# Tuning a nanobody against PksJ

The target, a sequence from the bacterial polyketide synthase PksJ: MDKEQLINYMKMTLAEIIGCDADDIDENTSFFKLGITSVQALKVINKMRKKLNVEINPAAIFQYKCISDLAAYFLTLI

The starting binder, a nanobody of 126 residues: QVQLVESGGGLVQAGDSLRLSCAASGRTFSSSSMGWFRQALGKEREFVAVIKGSSGKTYYTDSVKGRFTISRDNAKNTVYLQMNSLKPEDTAVYYCARALFLRTSDNTFQFRVLYWGQGTQVTVSS

The site is a stretch of short helical segments and loops on the target. It combines an acidic run (Asp21, Asp23, Asp24 and Asp26) with the nonpolar side chains of Ile18, Cys20 and Leu34, and with nearby Thr29 and Lys33. The nanobody meets it with all three of its variable loops, CDR1, CDR2 and CDR3. Residues are numbered sequentially along each chain, without an antibody numbering scheme.

At the start, the binder's Ser33 and the backbone of its Phe101 hydrogen-bond to the target's Asp24, while its Lys52 forms a salt bridge with the target's Asp21. The rest of the CDR3 contacts run from the target's Gly19 across to Leu34.

Every structure here is computed, and so is every judgment of whether a swap strengthens, weakens or preserves binding. Each trial is compared with the parent sequence, meaning the best design up to that point.

## The rim and the CDR3 contacts

Trial 1 makes the swap N107S. Think of it as a neutral edit for predicted binding. The binder's Asn107 lies in CDR3 but has no lasting contact with the target, and neither does serine. Exchanging small polar residues away from the interface plausibly changes little. The parent sequence stays.

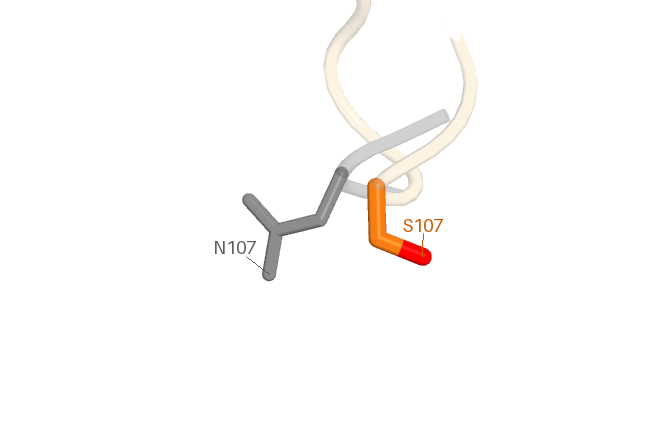
N107S, with no target residue near enough to draw; in the close-ups, old side chains are gray, new ones orange and target residues blue. Here and below, any dashes link polar atoms that lie close in one sampled model; the description keeps to bonds found in a majority of the models.

In trial 2, the variant carrying S31G and S54H shows a predicted loss of affinity. In the parent, Ser31 of CDR1 grazes the target's Asp23, and Ser54 of CDR2 rests against it. The variant has no reliable pose. Histidine may crowd that aspartate, or glycine may loosen CDR1, but the two effects cannot be separated. Neither swap is kept.

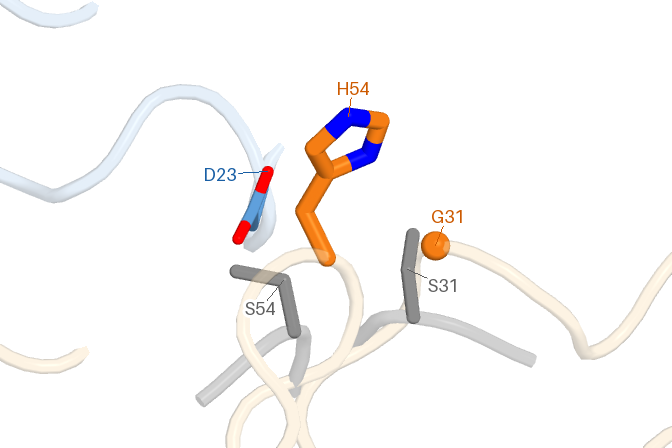
S54H and S31G beside the target's Asp23.

Trial 3 concerns L100Y, and predicted binding worsens sharply. The binder's Leu100 lies against the target's Cys20, Asp24 and Leu34, in the middle of the site. With tyrosine, the complex cannot be placed with confidence. A likely reading is that a rigid ring with a polar tip fits poorly in a space suited to a compact aliphatic group. Leucine stays.

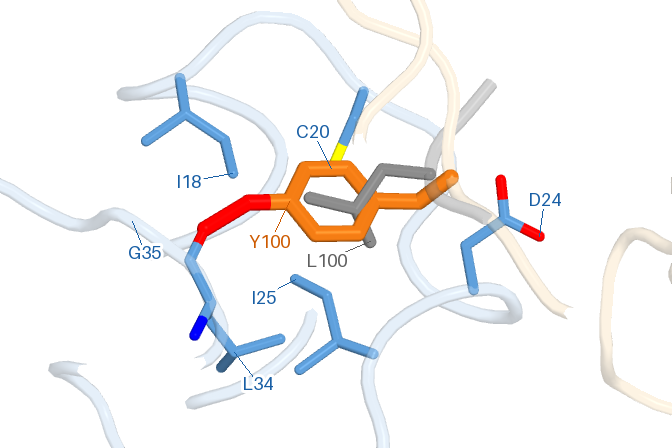
L100Y among the target's Ile18, Cys20, Asp24 and Leu34.

Trial 4 changes two residues, F101Y and L114F, and the modelled hold on the target is far looser. In the parent, the backbone of Phe101 bonds to the target's Asp24, while Leu114 makes a backbone hydrogen bond to the target's Lys33 and leans on Leu34. Both swaps add bulk, but with no dependable pose we cannot tell which does the damage. The pair is dropped.

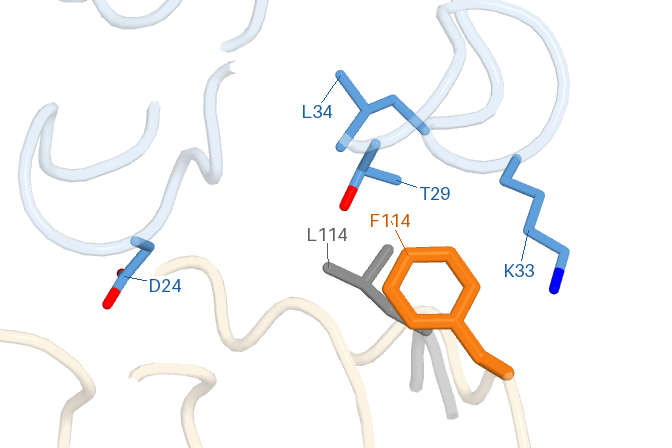
L114F near the target's Asp24, Thr29, Lys33 and Leu34.

For trial 5, our model estimates that L100I with F101M boosts binding. The binder's Ile100 still packs against the target's Cys20 and Asp24, though it lets go of Leu34. Met101 keeps the backbone bond to Asp24, so that bond does not need an aromatic side chain. The binder's Lys52 also gains a salt bridge to Asp24. Perhaps branched isoleucine and flexible methionine let the loops settle better around this aspartate, though neither can take the credit alone. Both enter the parent sequence.

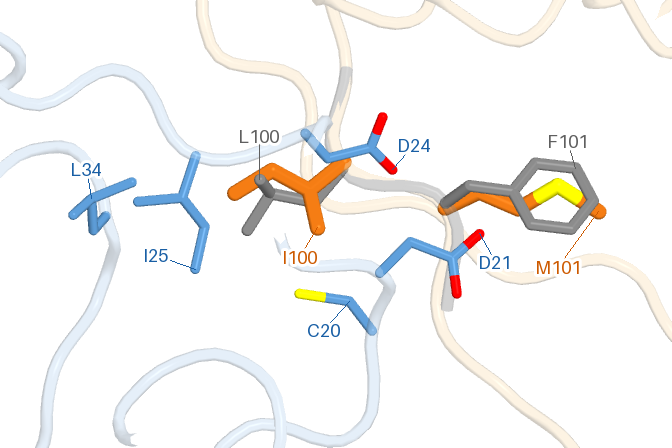
L100I and F101M with the target's Cys20, Asp21, Asp24 and Leu34.

Trial 6 brings L102F. Think of it as a large downgrade to predicted binding. The binder's Leu102 only brushes the target's Ile18, Gly19 and Cys20, yet phenylalanine leaves no trustworthy pose. The ring may disturb the shape of CDR3 between residues 101 and 103, which both bond to the target through their backbones. A light contact is no guarantee of spare room, and leucine is retained.

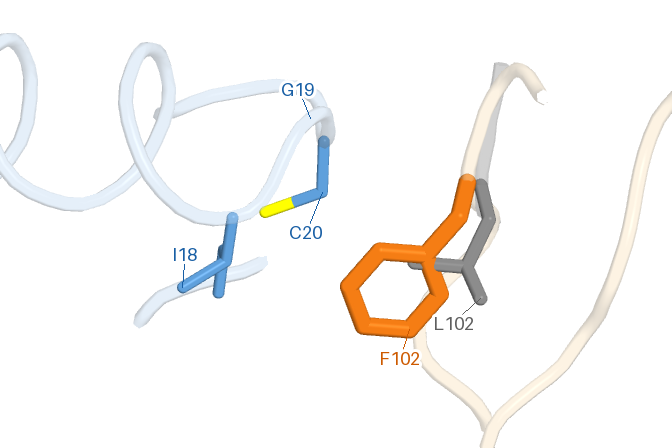
L102F next to the target's Ile18, Gly19 and Cys20.

## CDR2 and the Lys33–Leu34 side of the target

In trial 7, the S55T variant comes out about level with the parent in predicted affinity. The binder's Ser55 skims the target's Asp23, whereas threonine makes no persistent contact. A salt bridge from the binder's Arg98 to the target's Asp26 also disappears, at no evident cost. This edge of CDR2 seems to contribute little, and the swap is not adopted.

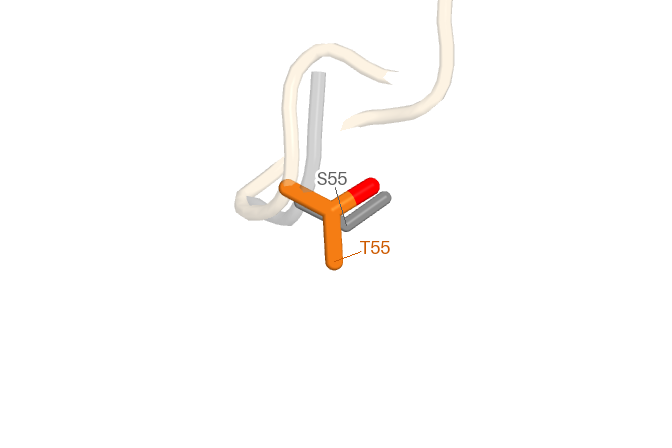
S55T, with no target residue close enough to be shown.

Trial 8 pairs G53S with L114R, and computed binding worsens greatly. The nanobody adopts a different pose. Its Leu114 had packed against the target's Lys33 and bonded to it through the backbone, but Arg114 lies against the target's Glu16 instead. Ser53 just reaches the target's Asp21, where glycine had no stable contact. A positive charge may be unwelcome beside Lys33, or CDR2 may need its glycine. Both swaps are discarded.

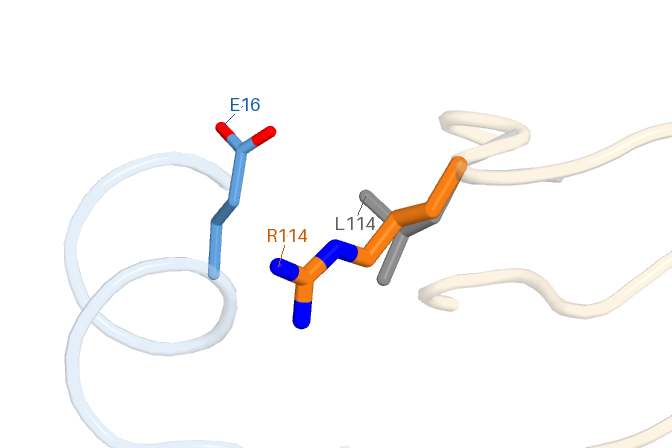
L114R by the target's Glu16, with the old binder laid onto the new pose.

The change in trial 9 is L114F alone, and the predicted hold is much looser. The binder's Phe114 packs on the target's Lys33 and Leu34, but the backbone hydrogen bond to Lys33 is gone. In this parent, the extra nonpolar contact may not make up for that bond, although the contacts hardly explain so large a drop. Leucine remains.

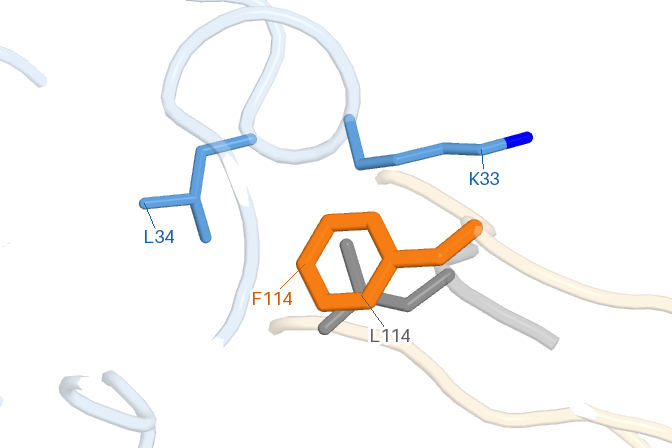
L114F against the target's Lys33 and Leu34.

In trial 10, our model estimates that R27N, L102F and R112Y together diminish binding severely. In the parent, Arg27 rests on the target's Asn28, Leu102 lightly meets the stretch from Ile18 to Cys20, and Arg112 hydrogen-bonds to the backbone of the target's Leu34. The variant yields no convincing pose. L102F was very costly by itself and could account for this, so we learn little about the arginines. All three swaps are dropped.

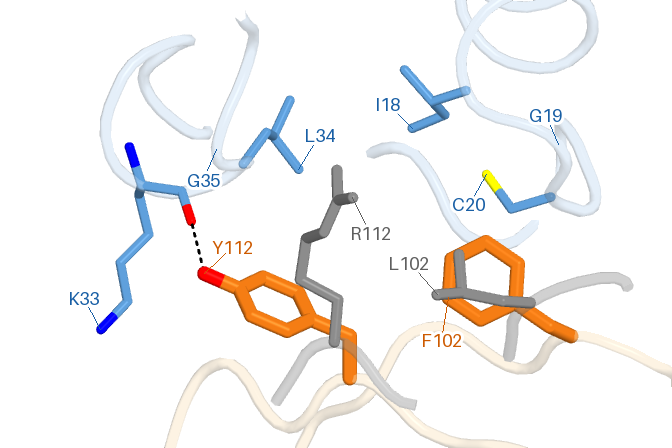
L102F and R112Y with the target's Ile18, Gly19, Cys20, Lys33, Leu34 and Gly35.

Trial 11 makes the single swap R112S. Think of it as a downgrade to expected binding. The binder's Arg112 reaches the backbone of the target's Leu34 with a hydrogen bond, whereas serine scarcely touches that residue. The salt bridge between the binder's Arg98 and the target's Asp26 is lost too, but it also went in trial 7 without harm. The likelier cause is that serine is too short to replace arginine as a donor, and Arg112 stays.

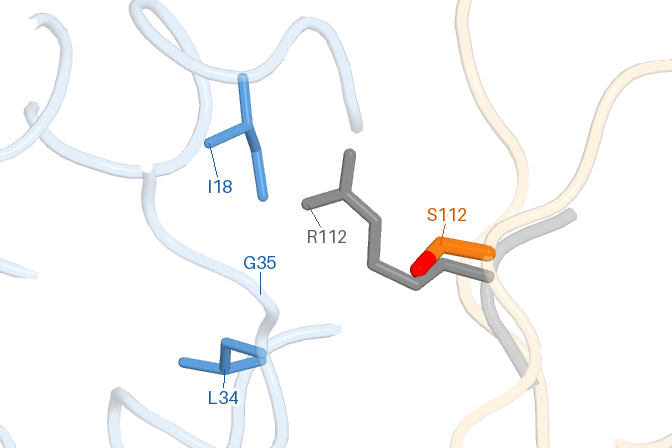
R112S near the target's Ile18, Leu34 and Gly35.

## Around the target's aspartates

In trial 12, the S32G variant shows a predicted gain in affinity. Serine and glycine at this CDR1 position both make only glancing contact with the target's Asp23 and Asp24. The difference appears elsewhere: the binder's Arg98 gives up its salt bridge with the target's Asp26 and hydrogen-bonds to the backbone of Asp24. Removing a side chain may give the loops room or flexibility to sit better there. Gly32 joins the parent sequence.

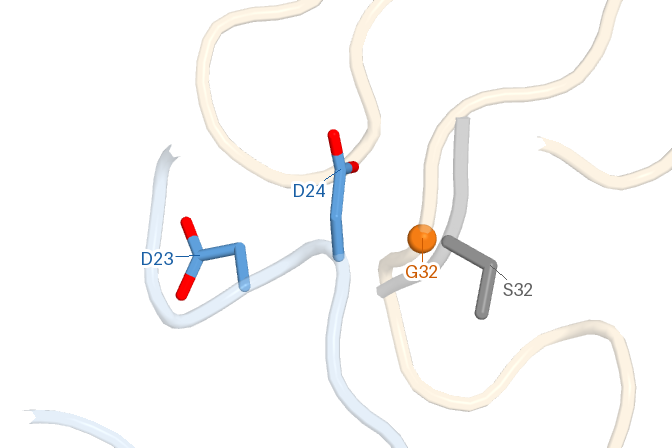
S32G beside the target's Asp23 and Asp24.

Trial 13 combines K57S and R103K, and predicted binding holds about steady. The binder's position 57 stays clear of the target with either residue. Its Arg103 makes a backbone-to-backbone hydrogen bond with the target's Gly19, packs on Gly19 and Cys20, bonds to the Cys20 backbone and pairs with Asp21. Lysine keeps all of this except the bond to Cys20, suggesting that another long, positive side chain can do most of the job. The binder's Arg27 loses a salt bridge to the target's Asp26. The parent is unchanged.

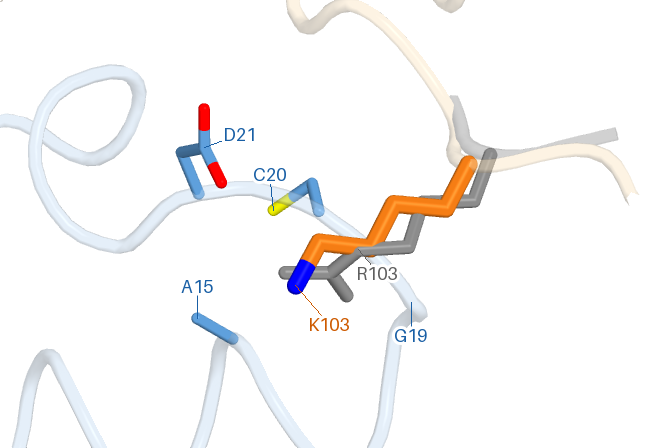
R103K with the target's Ala15, Gly19, Cys20 and Asp21.

Trial 14 changes R103I and L114D together, and the computed hold is far looser. The binder's Ile103 keeps the backbone bond to the target's Gly19 and the local packing, but loses the Asp21 salt bridge and the bond to Cys20. Asp114 keeps the backbone bond to the target's Lys33, packs there, and both touches and hydrogen-bonds to Thr29. However, it leaves Leu34 and brings a negative charge close to the target's Asp26. The binder's Tyr115 also comes off Lys33. Lost attraction and new repulsion could both contribute, and neither swap is kept.

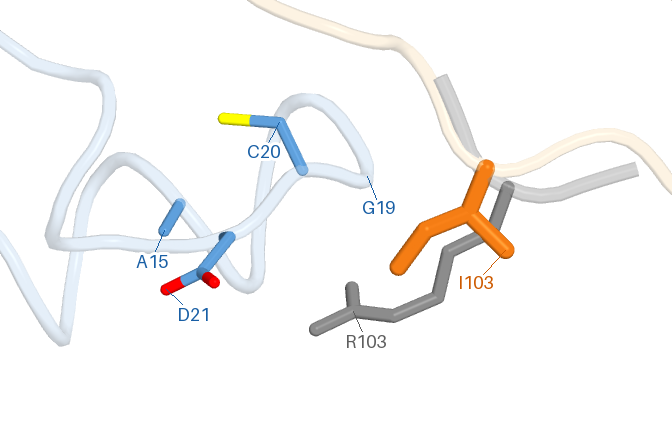
R103I with the target's Ala15, Gly19, Cys20 and Asp21.

## The CDR3 stem and its neighbours

Trial 15 applies L114F to the parent that now carries Gly32, and our model estimates that it diminishes binding. The binder's Phe114 spreads over the target's Asp26, Lys33 and Leu34, again without the backbone bond to Lys33. The binder's Arg98 also loses its bond to the Asp24 backbone. New contacts do form: Arg27 bonds to the target's Thr29, Gly32 pairs backbones with Asp23, and Ile100 packs on Ile18. Added contacts evidently need not add up to a better complex, and the swap is set aside.

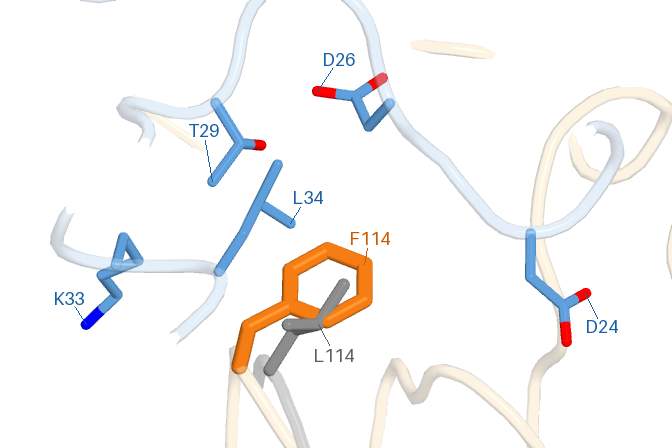
L114F among the target's Asp24, Asp26, Thr29, Lys33 and Leu34.

Trial 16 joins A99F to R103K. Think of the pair as a downgrade to predicted binding. The binder's Phe99, like alanine, only grazes the target's Asp24. Lys103 now keeps just its backbone bond to the target's Gly19, without the packing or the Asp21 salt bridge, while Leu102 gains contact with the target's Ile18. Since lysine was tolerated in trial 13, the bulky ring at 99 may be shifting the loop, though it is not tested alone. Both swaps are dropped.

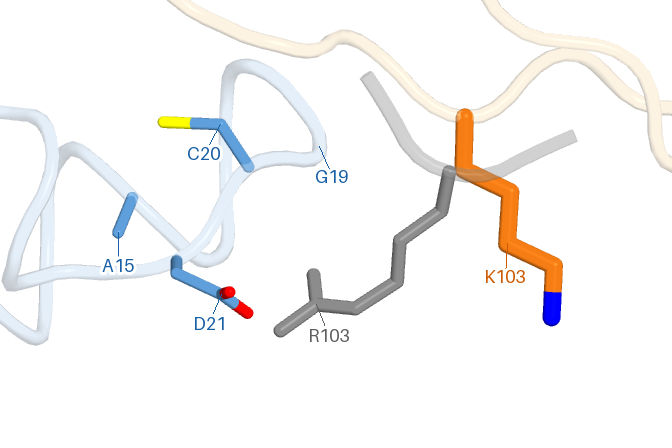
R103K near the target's Ala15, Gly19, Cys20 and Asp21.

In trial 17, the I100K variant shows a large predicted loss of affinity. The binder's Ile100 sits against the target's Cys20 and Asp24, and lysine leaves no credible pose. A positive charge might look attractive near so many aspartates, but this spot also has nonpolar walls, and burying a charge is costly. Together with the tyrosine result, this suggests a need for a compact hydrophobic residue. Isoleucine stays.

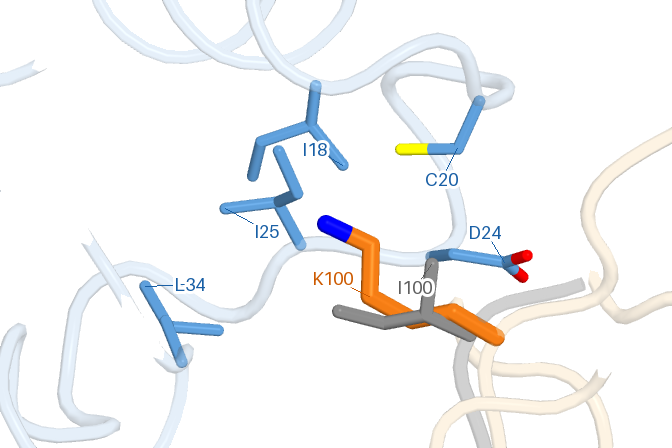
I100K laid onto the earlier design's pose, with the target's Ile18, Cys20, Asp24 and Leu34.

Trial 18 brings together F29S, A99V and L114F, and predicted binding improves. The binder's Ser29 lightly touches the target's Asp26 and Glu27, where phenylalanine had no steady contact, and Val99 grazes Asp24 as alanine did. Phe114 gives up the backbone bond to the target's Lys33 and packs on Asp26, Thr29 and Leu34. The binder's Ile100 now reaches the target's Ile18 and Leu34, and Tyr115 hydrogen-bonds to Thr29. The binder's Arg27 loses its salt bridge to Asp26, and Arg98 its bond to the Asp24 backbone.

Because L114F was harmful alone in both earlier parents, one or both of its companions may help the ring find a better seat. No variant separates their roles, and all three are carried forward.

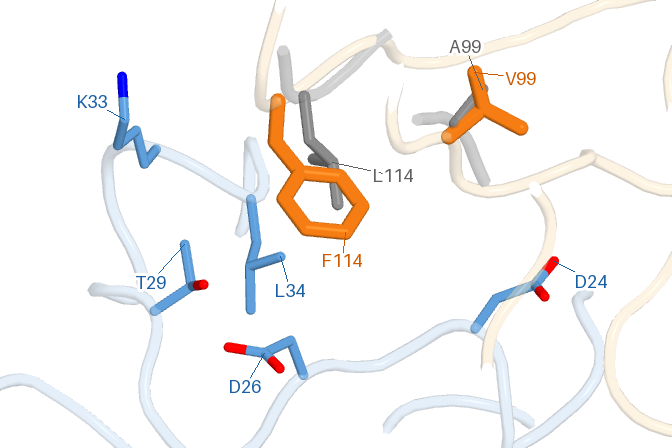
L114F and A99V with the target's Asp24, Asp26, Thr29, Lys33 and Leu34.

## What the target wants from a binder

The best design overall is that of trial 18: QVQLVESGGGLVQAGDSLRLSCAASGRTSSSGSMGWFRQALGKEREFVAVIKGSSGKTYYTDSVKGRFTISRDNAKNTVYLQMNSLKPEDTAVYYCARVIMLRTSDNTFQFRVFYWGQGTQVTVSS

It differs from the start by F29S, S32G, A99V, L100I, F101M and L114F. It is predicted to bind far better, and its interface is modelled with confidence.

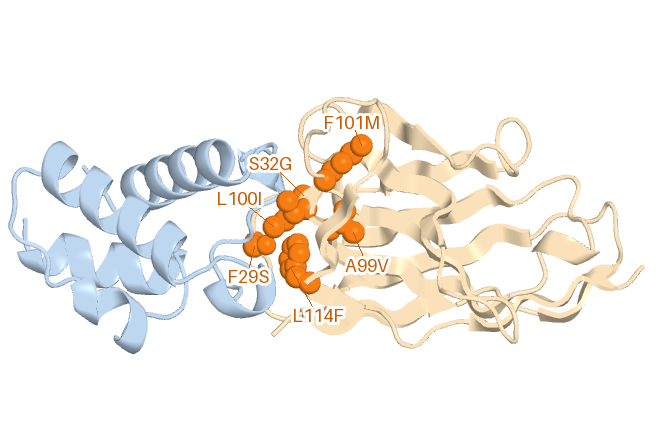
The whole final complex, with the target pale blue, the binder pale orange and the side chains that differ from the start as orange spheres.

The predictions favor a compact aliphatic residue at binder position 100, nestled among the target's Ile18, Cys20, Asp24 and Leu34. Around it, the binder's Ser33 and the backbone of Met101 hydrogen-bond to the target's Asp24, and glycine is preferred to serine at nearby position 32. The target's Asp21 is met by the binder's Lys52 and a long, positive residue at 103, whose backbone also pairs with the target's Gly19.

On the other side, the models favor Arg112 as a long donor to the backbone of the target's Leu34 and Gly35, and they keep Tyr115 on Thr29 and Lys33 and Arg27 on Asn28. Binder position 114 does best with a hydrophobic residue: leucine in the earlier parents, and phenylalanine only alongside Ser29 and Val99.

The predictions argue against tyrosine or lysine at binder position 100, phenylalanine at 102 and serine at 112. A charge at 114, a ring at 99 and loss of the charge at 103 are also suspect, though each appears only in combination with another swap.